The target is an AsmA-like C-terminal domain-containing protein from an unclassified Mesorhizobium, possibly just one domain of it.

Target sequence: MLLRFEGGVTHEAERLAQLGLTKNNAGWRPNQADFDSAAFKVIVGDAKFSRGGLPKGTIFDGMKVGNFEIKGGLSMLDSTYQLRLQTYRSLKTNMPLTIETTRPINPTFQNWLNRWGVLVPRQK

Starting binder: QKVNLLELPDNILVKYFSSKEFVKYYKGMSKKDKKKIIDLIRNSPKYGKKADKYEKDLKKLDQ

In silico complex, binder last:
């Protein structure tokens, strides 16, 4: 249990340092070739767009030998467009994805993550 | 939306195998293309010893 709540930025920075990760500030957005690909269709599904018509993108929290996504909080972690998109990006670039989270994980979503080789280490 | 399983990169195809969605798309493929999927499973080292099982499972779908 956290002794005090800090902003998500503070916790993220501490976990990145503990894991020896570099903060990733570069975003990525899928393009039409992604939307048309069989891989996108089976991993992500339908493309989503922001207001104004830009494809919704994603940013990994950290990088080292692979991609990291840090999900704090206590609510159930469910399948989201963000996590499916990150999984696709990870597989497309052949870089493993690790999701470090304190949240309980929806069992159906955990099975999906396992299928795609997404690593979900146990929280300590 | 329409999916051609032969367009999947090998690292993705090997992970997608046996899902309900994979089976749906496989059943809709031509006999020629189904053979290509089976050949990919046989030739890809990522399936390892599971290649025999997956090939058998797919051939049952063709009966």
């Amino acid at each position: 249990m956290l002794l005090r709540f800090e902003g998500g930025v503070t916790h993220e920075a501490e976990r990145l340092a503990q894991l020896g990760l570099t903060k990733n500030n570069a975003g990525w957005r899928p393009n039409q070739a992604d939307f048309d690909s069989a891989a996108f269709k089976v991993i992500v599904g339908d493309a989503k767009f922001s207001r104004g018509g830009l494809p919704k993108g994603t940013i990994f929290d950290g990088m080292k030998v692979g991609n990291f996504e840090i999900k704090g909080g206590l609510s159930m972690l469910d399948s989201t467009y963000q996590l499916r998109l990150q999984t696709y990006r990870s597989l497309k670039t052949n870089m493993p994805l690790t999701i470090e989270t304190t949240r309980p994980i929806n069992p159906t979503f955990q099975n999906w993550l396992n299928r795609w080789g997404v690593l979900v280490p146990r929280q300590k | 939306q329409k999916v051609n399983l032969l367009e999947l990169p090998d690292n993705i195809l090997v992970k997608y195998f046996s899902s309900k969605e994979f089976v749906k798309y496989y059943k809709g493929m031509s006999k020629k293309d189904k053979k290509k999927i089976i050949d990919l499973i046989r030739n890809s080292p990522k399936y390892g010893k599971k290649a025999d099982k997956y090939e058998k499972d797919l051939k049952k779908l063709d009966q």

All structures and effects described here are expectations from a prediction model, not measurements, and real binding may differ.

The first variant, E7Q, appears to impair predicted binding to the target. The mutation removes a negative charge from a binder loop while keeping the side chain about the same size. Neither the starting design nor the variant settles into a reliable position on the target, so there are no contacts to explain the difference. The starting design remains the current lead.

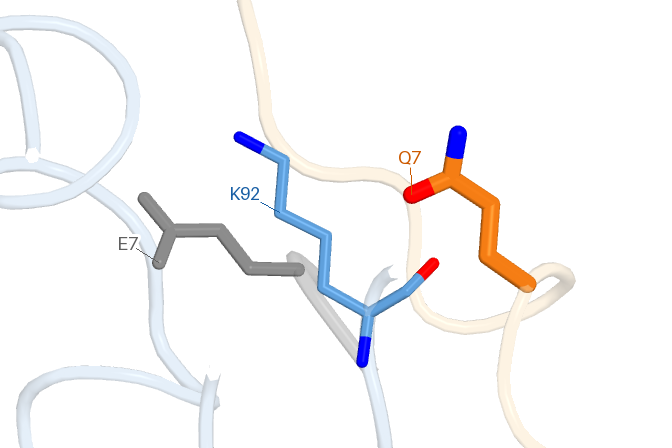
E7Q near target K92, with the old binder laid onto the new pose; in the close-ups, the old side chain is gray, the new one orange and target residues blue. The close-ups each come from a single predicted structure, whose polar contacts are dashed; some don't hold up in repeat predictions, and the text doesn't count them.

Introducing D62I into the binder decreases its predicted affinity. A charged residue in the binder's fourth helix, next to the end of the chain, becomes a branched hydrophobic one. The binder's placement is again uncertain both before and after, which leaves the reason open, and the mutation is dropped.

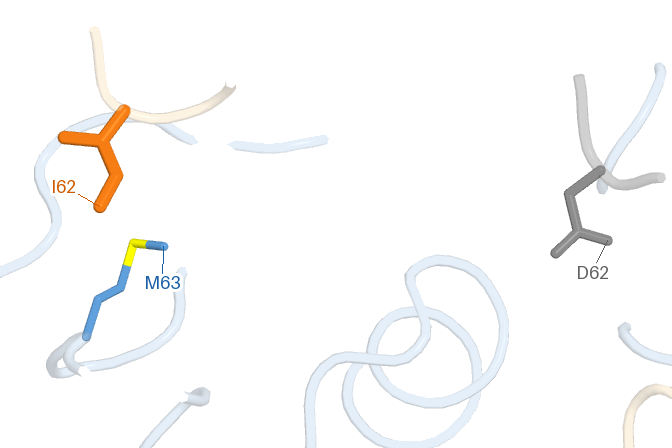
D62I near target M63, with the old binder laid onto the new pose.

Relative to the current lead, K50Y seems to favor complex formation in the model. An aromatic ring replaces a flexible, positively charged side chain in a binder loop, and the binder now has a pose whose contacts can be read. Y50 itself makes no consistent contact with the target, so any benefit is presumably indirect, perhaps through the binder's own fold. This variant becomes the current lead.

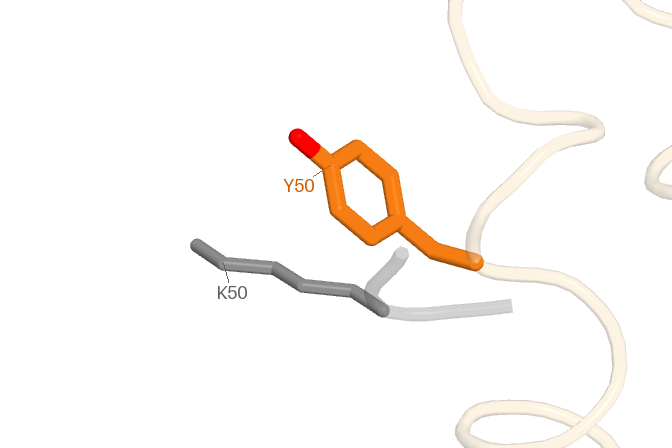
K50Y, with the old binder laid onto the new pose and no target residue near enough to draw.

Q1E/L8F is worth a look, because it sharply impairs predicted binding. In the current lead, binder Q1 rests against target K41, and L8, in the binder's N-terminal loop, lies over A38 and A39 of a target helix. The variant has no dependable pose. Glutamate might seem a natural partner for a lysine, while a phenyl ring may be too bulky where leucine fits closely against small alanines. Since both mutations arrive together, neither can be singled out, and neither is kept.

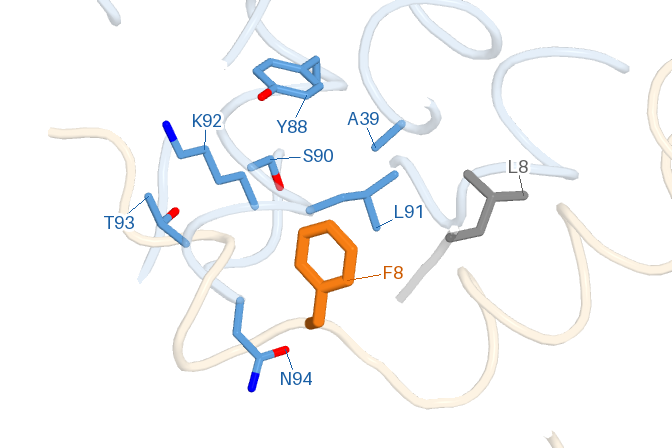
L8F, with the variant laid onto the earlier pose, among target residues including A39, Y88 and L91.

V3I/K15I appears to weaken modelled binding greatly. Beforehand, the binder's loop residue V3 touches target A38, K41 and V42, while K15, in the binder's first helix, lies against target L91 and W116. Afterwards the model cannot place the binder with confidence. Lysine has a long hydrocarbon stem that can pack against such nonpolar groups, and the shorter, branched isoleucine may not reproduce that fit, although this pair does not separate the two mutations. The current lead stands.

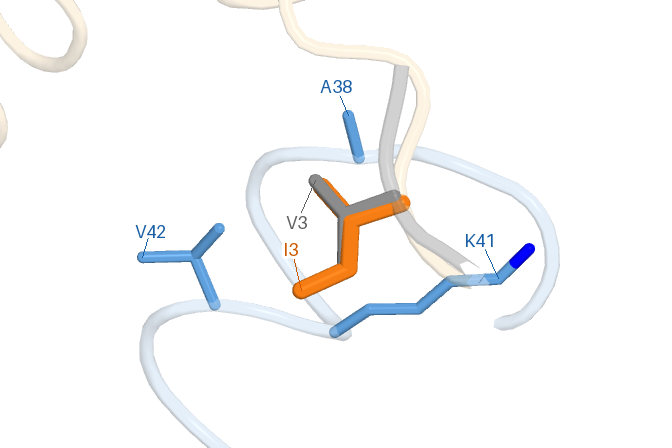
V3I beside target A38, K41 and V42.

Introducing F17M increases the binder's predicted affinity. Position 17 lies in the binder's first helix, but neither phenylalanine nor methionine has a lasting contact with the target, so the contacts do not account for the gain. One possibility is that the more flexible methionine helps this helix sit against the rest of the binder. F17M joins K50Y in the current lead.

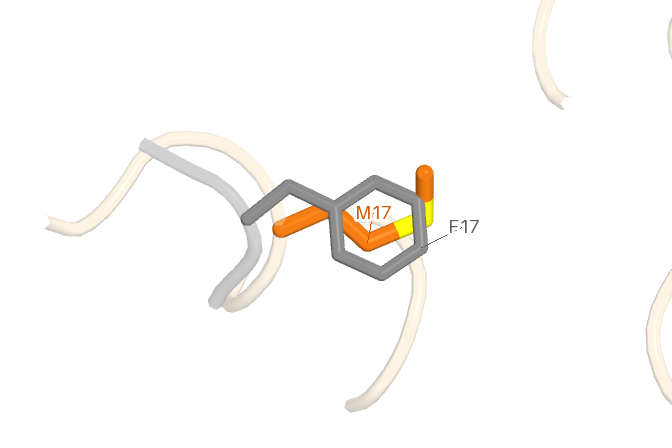
F17M, with no target residue close enough to be shown.

Compared with the current lead, K15N seems to disfavor the modelled complex. Binder K15 spans target L91 and W116, whereas the shorter, polar asparagine touches only W116. The hydrogen bond from binder N11 to the backbone of target L91 also disappears. This suggests that the reach of lysine helps hold the helix against L91, and it shows how one mutation can cost a contact a helical turn away. K15 stays.

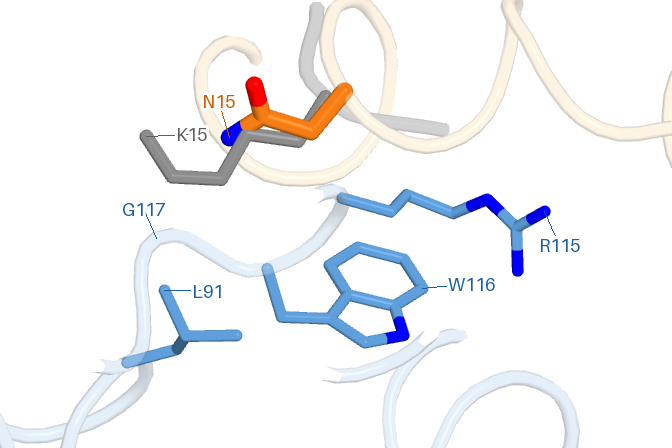
K15N with target L91, R115, W116 and G117.

K2R/S19H deserves attention, because it greatly impairs predicted binding. Binder K2 only grazes target K41, and S19, in the loop just after the binder's first helix, sits against target R115. With both mutations, no reliable pose remains. Arginine preserves the charge at a marginal contact, while histidine puts a ring where a small serine fitted, so crowding at R115 is a plausible but unproven cause. Both are discarded.

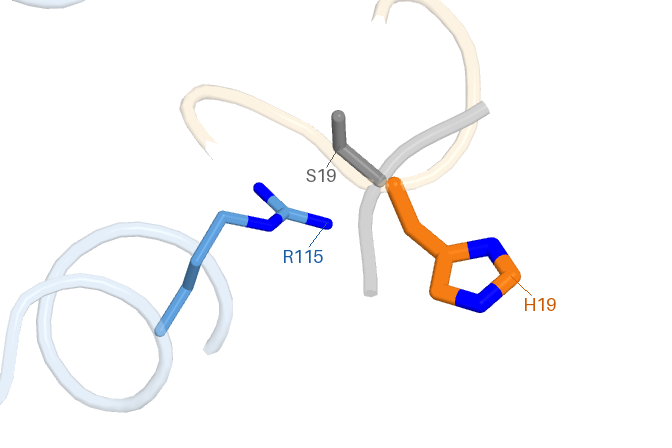
S19H beside target R115, with the variant laid onto the earlier pose.

K15W appears to impair predicted binding severely. The packing of binder K15 against target L91 and W116 gives way to an uncertain placement of the whole binder, and here a single mutation is responsible. Tryptophan offers plenty of nonpolar surface, but it is broad and rigid. Taken with the asparagine and isoleucine variants, this suggests that the site suits a long, slender, flexible side chain. The current lead keeps its lysine.

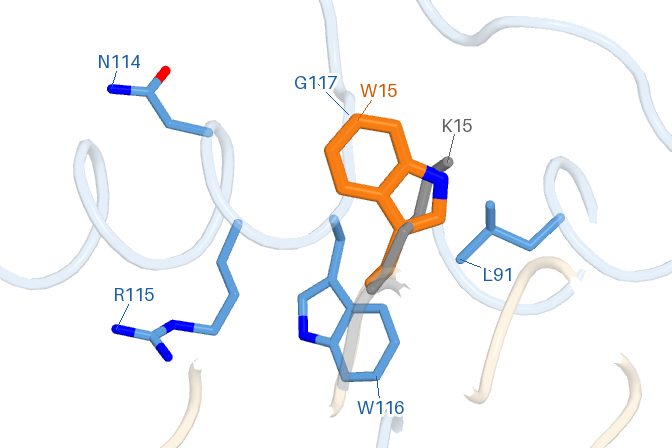
K15W among target L91, N114, R115, W116 and G117.

Introducing V3I/K35I raises the binder's predicted affinity. In the current lead, binder V3 touches only target V42; isoleucine, one carbon larger, reaches K41 as well. Position 35, in the binder's third helix, has no steady contact with the target as either lysine or isoleucine. The added packing at position 3 could explain the gain, but an indirect effect of K35I cannot be excluded. Both are carried forward. That I3 is accommodated here also points to K15I as the likelier problem in the earlier V3I/K15I variant.

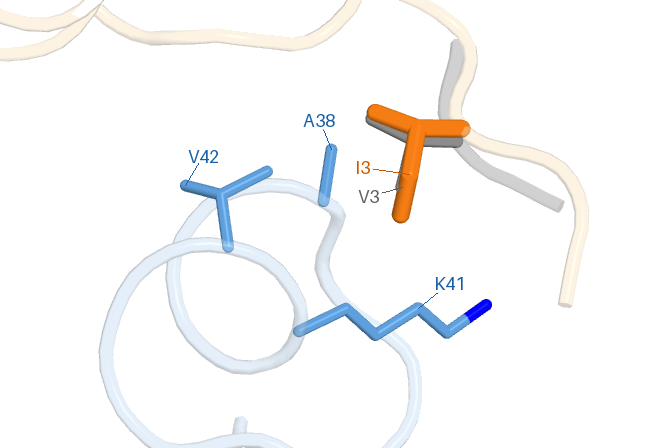
V3I next to target A38, K41 and V42.

Relative to the current lead, I3F seems to disfavor complex formation in the model. Binder I3 lies against target K41 and V42, and phenylalanine keeps those contacts while adding A38. Touching more of the target is therefore no guarantee of a better design. The contacts alone do not explain the loss, though a flat ring may fit this helix surface less comfortably than a compact aliphatic group. I3 is retained.

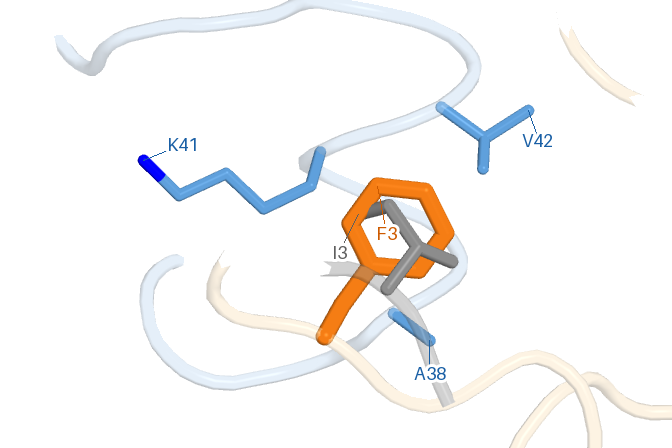
I3F against target A38, K41 and V42.

L8A/S18G is worth examining, because it sharply reduces predicted binding. Binder L8 covers target A38 and A39, and S18, at the end of the binder's first helix, forms a hydrogen bond with target R115. The variant cannot be placed reliably. Alanine removes most of the leucine's packing surface, while glycine removes the serine hydroxyl and tends to loosen a helix. Either could be damaging, and both are left behind.

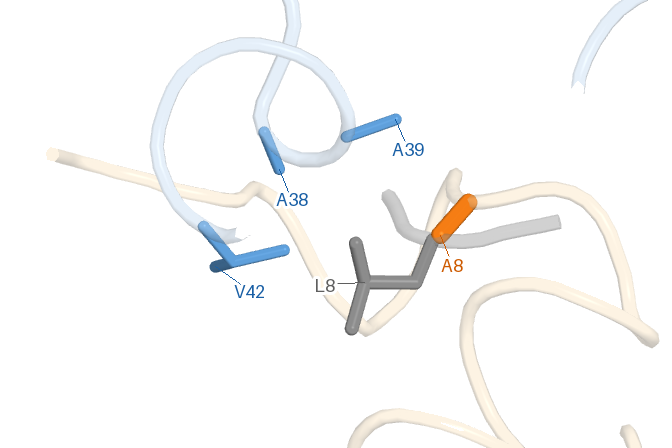
L8A near target A38, A39 and V42, with the variant laid onto the earlier pose.

K15V/Y16I appears to do major harm to modelled binding. These neighbors in the binder's first helix both contact target W116, with K15 also reaching L91 and Y16 reaching V42. After the mutations, the pose is no longer trustworthy. Both replacements are shorter and branch close to the backbone, which may leave W116 poorly covered and the helix less stable. The result agrees with the other variants at position 15, but says little about Y16I alone. The current lead is unchanged.

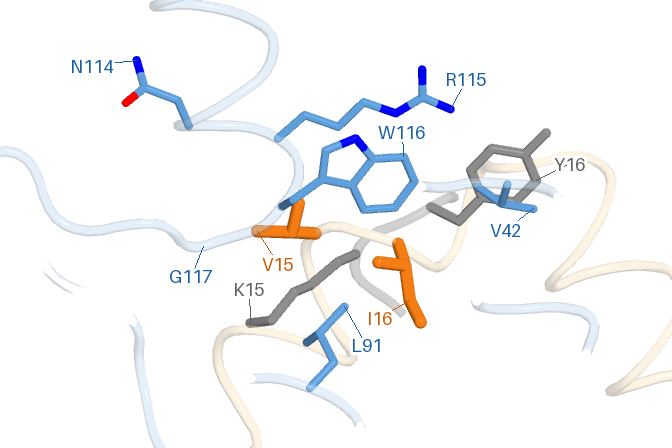
K15V/Y16I with target residues including V42, L91, R115 and W116.

Introducing N4H/L8F greatly decreases predicted affinity. In the binder's N-terminal loop, N4 merely brushes target A38, whereas L8 packs against both A38 and A39. The variant has no well-defined pose. L8F has now appeared with different partners and given the same result, which strengthens the suspicion that a ring fits poorly here, although it has not been tested alone. Neither mutation is kept.

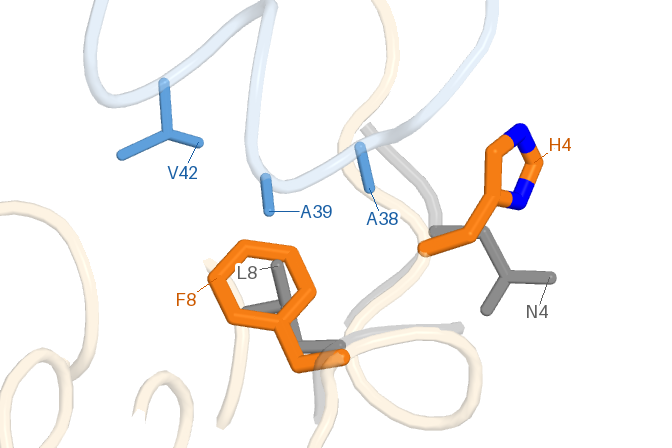
N4H/L8F near target A38, A39 and V42.

Against the current lead, L8R/I12V seems strongly to disfavor the modelled complex. Binder L8 sits on target A38 and A39, and I12, in the binder's first helix, nestles among target I43, L91 and W116. The model finds no convincing placement for the variant. Arginine brings a charge to a nonpolar patch with no obvious partner for it, while valine trims a carbon from a central contact. This pair cannot tell us which matters more, and it is set aside.

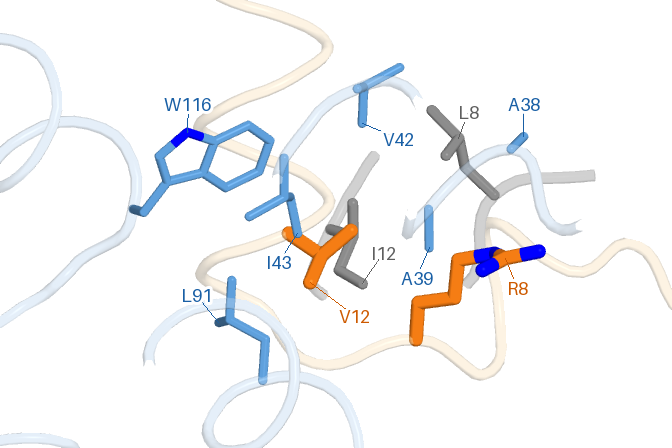
L8R/I12V, with the variant laid onto the earlier pose, near target A38, A39, V42, I43, L91 and W116.

N11S/Y16I merits a look, because it severely impairs predicted binding. Binder N11, in the first helix, forms hydrogen bonds with the backbone of target L91 and with target N94, while Y16 lies against V42 and W116. No reliable pose survives the change. Serine may be too short to replace the asparagine amide, and isoleucine lacks the broad aromatic face of tyrosine. Their effects are not separated, and the current lead keeps N11 and Y16.

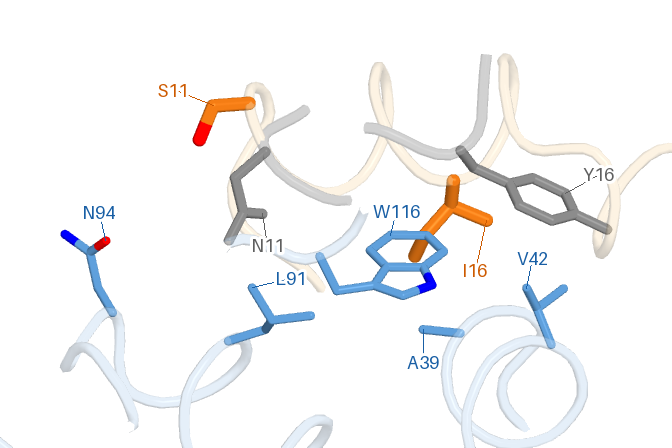
N11S/Y16I with target A39, V42, L91, N94 and W116.

I12V/G28S appears to improve predicted binding. Binder V12 keeps the contacts that isoleucine made with target I43, L91 and W116 and gains A39, perhaps because the smaller side chain lets the helix settle differently. Position 28, in the binder's second helix, has no persistent target contact before or after, though replacing glycine could steady that helix. The credit cannot be divided, and both mutations are kept. Since V12 is accommodated here, L8R becomes the likelier cause of the loss in L8R/I12V.

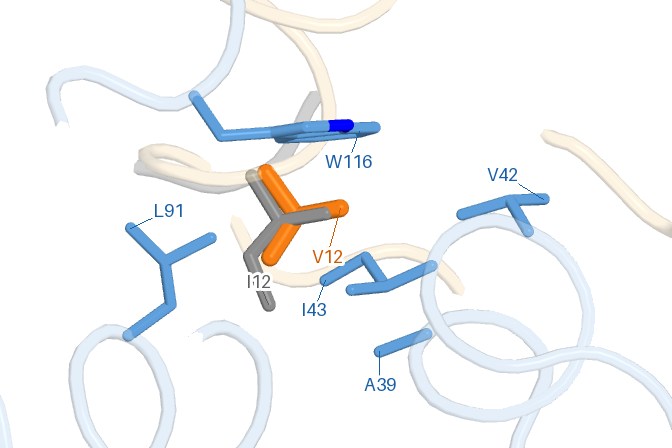
I12V among target A39, V42, I43, L91 and W116.

This variant is the best design overall. It carries V3I/I12V/F17M/G28S/K35I/K50Y, is predicted to bind far better than the starting design, and has a confidently modelled interface.

Final binder: QKINLLELPDNVLVKYMSSKEFVKYYKSMSKKDKIKIIDLIRNSPKYGKYADKYEKDLKKLDQ

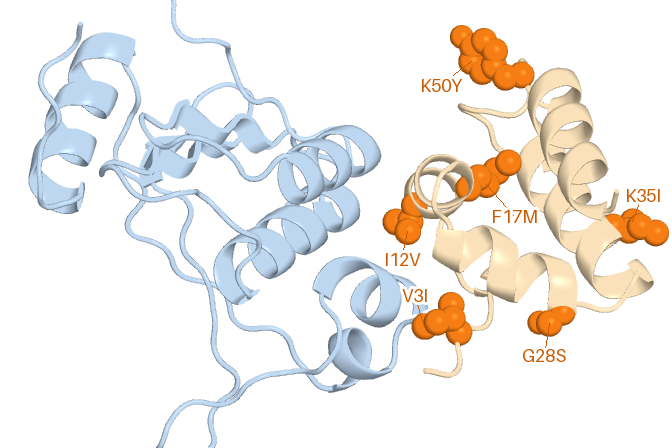
The whole final complex, with the target pale blue, the binder pale orange and the side chains that differ from the start as orange spheres.

The predictions favor a binder that covers a largely nonpolar, helical surface of the target using its N-terminal loop and first helix. In the loop, they favor medium-sized aliphatic side chains: I3 against target K41 and V42, and L8 over A38 and A39, with binder P9 also resting on A39. In the helix, a compact V12 fits among target A39, I43, L91 and W116. The long, flexible K15 spans target L91 and W116, and the aromatic Y16 covers V42 and W116. Small polar residues complete the interface, with binder N11 hydrogen bonding to the backbone of target L91, S18 hydrogen bonding to R115, and S19 lying against that same arginine.

The clearest things to avoid, according to single mutations, are a short polar or bulky aromatic residue at binder position 15 and phenylalanine at position 3. The predictions also disfavor every variant that replaces L8, N11, Y16, S18 or S19, though that evidence comes only from paired mutations. Away from the interface, they favor M17 and Y50 for reasons the contacts do not reveal, while S28 and I35 are supported only alongside their partners. At the interface itself, the model seems to reward a close match in size and shape more than added bulk or hydrophobicity.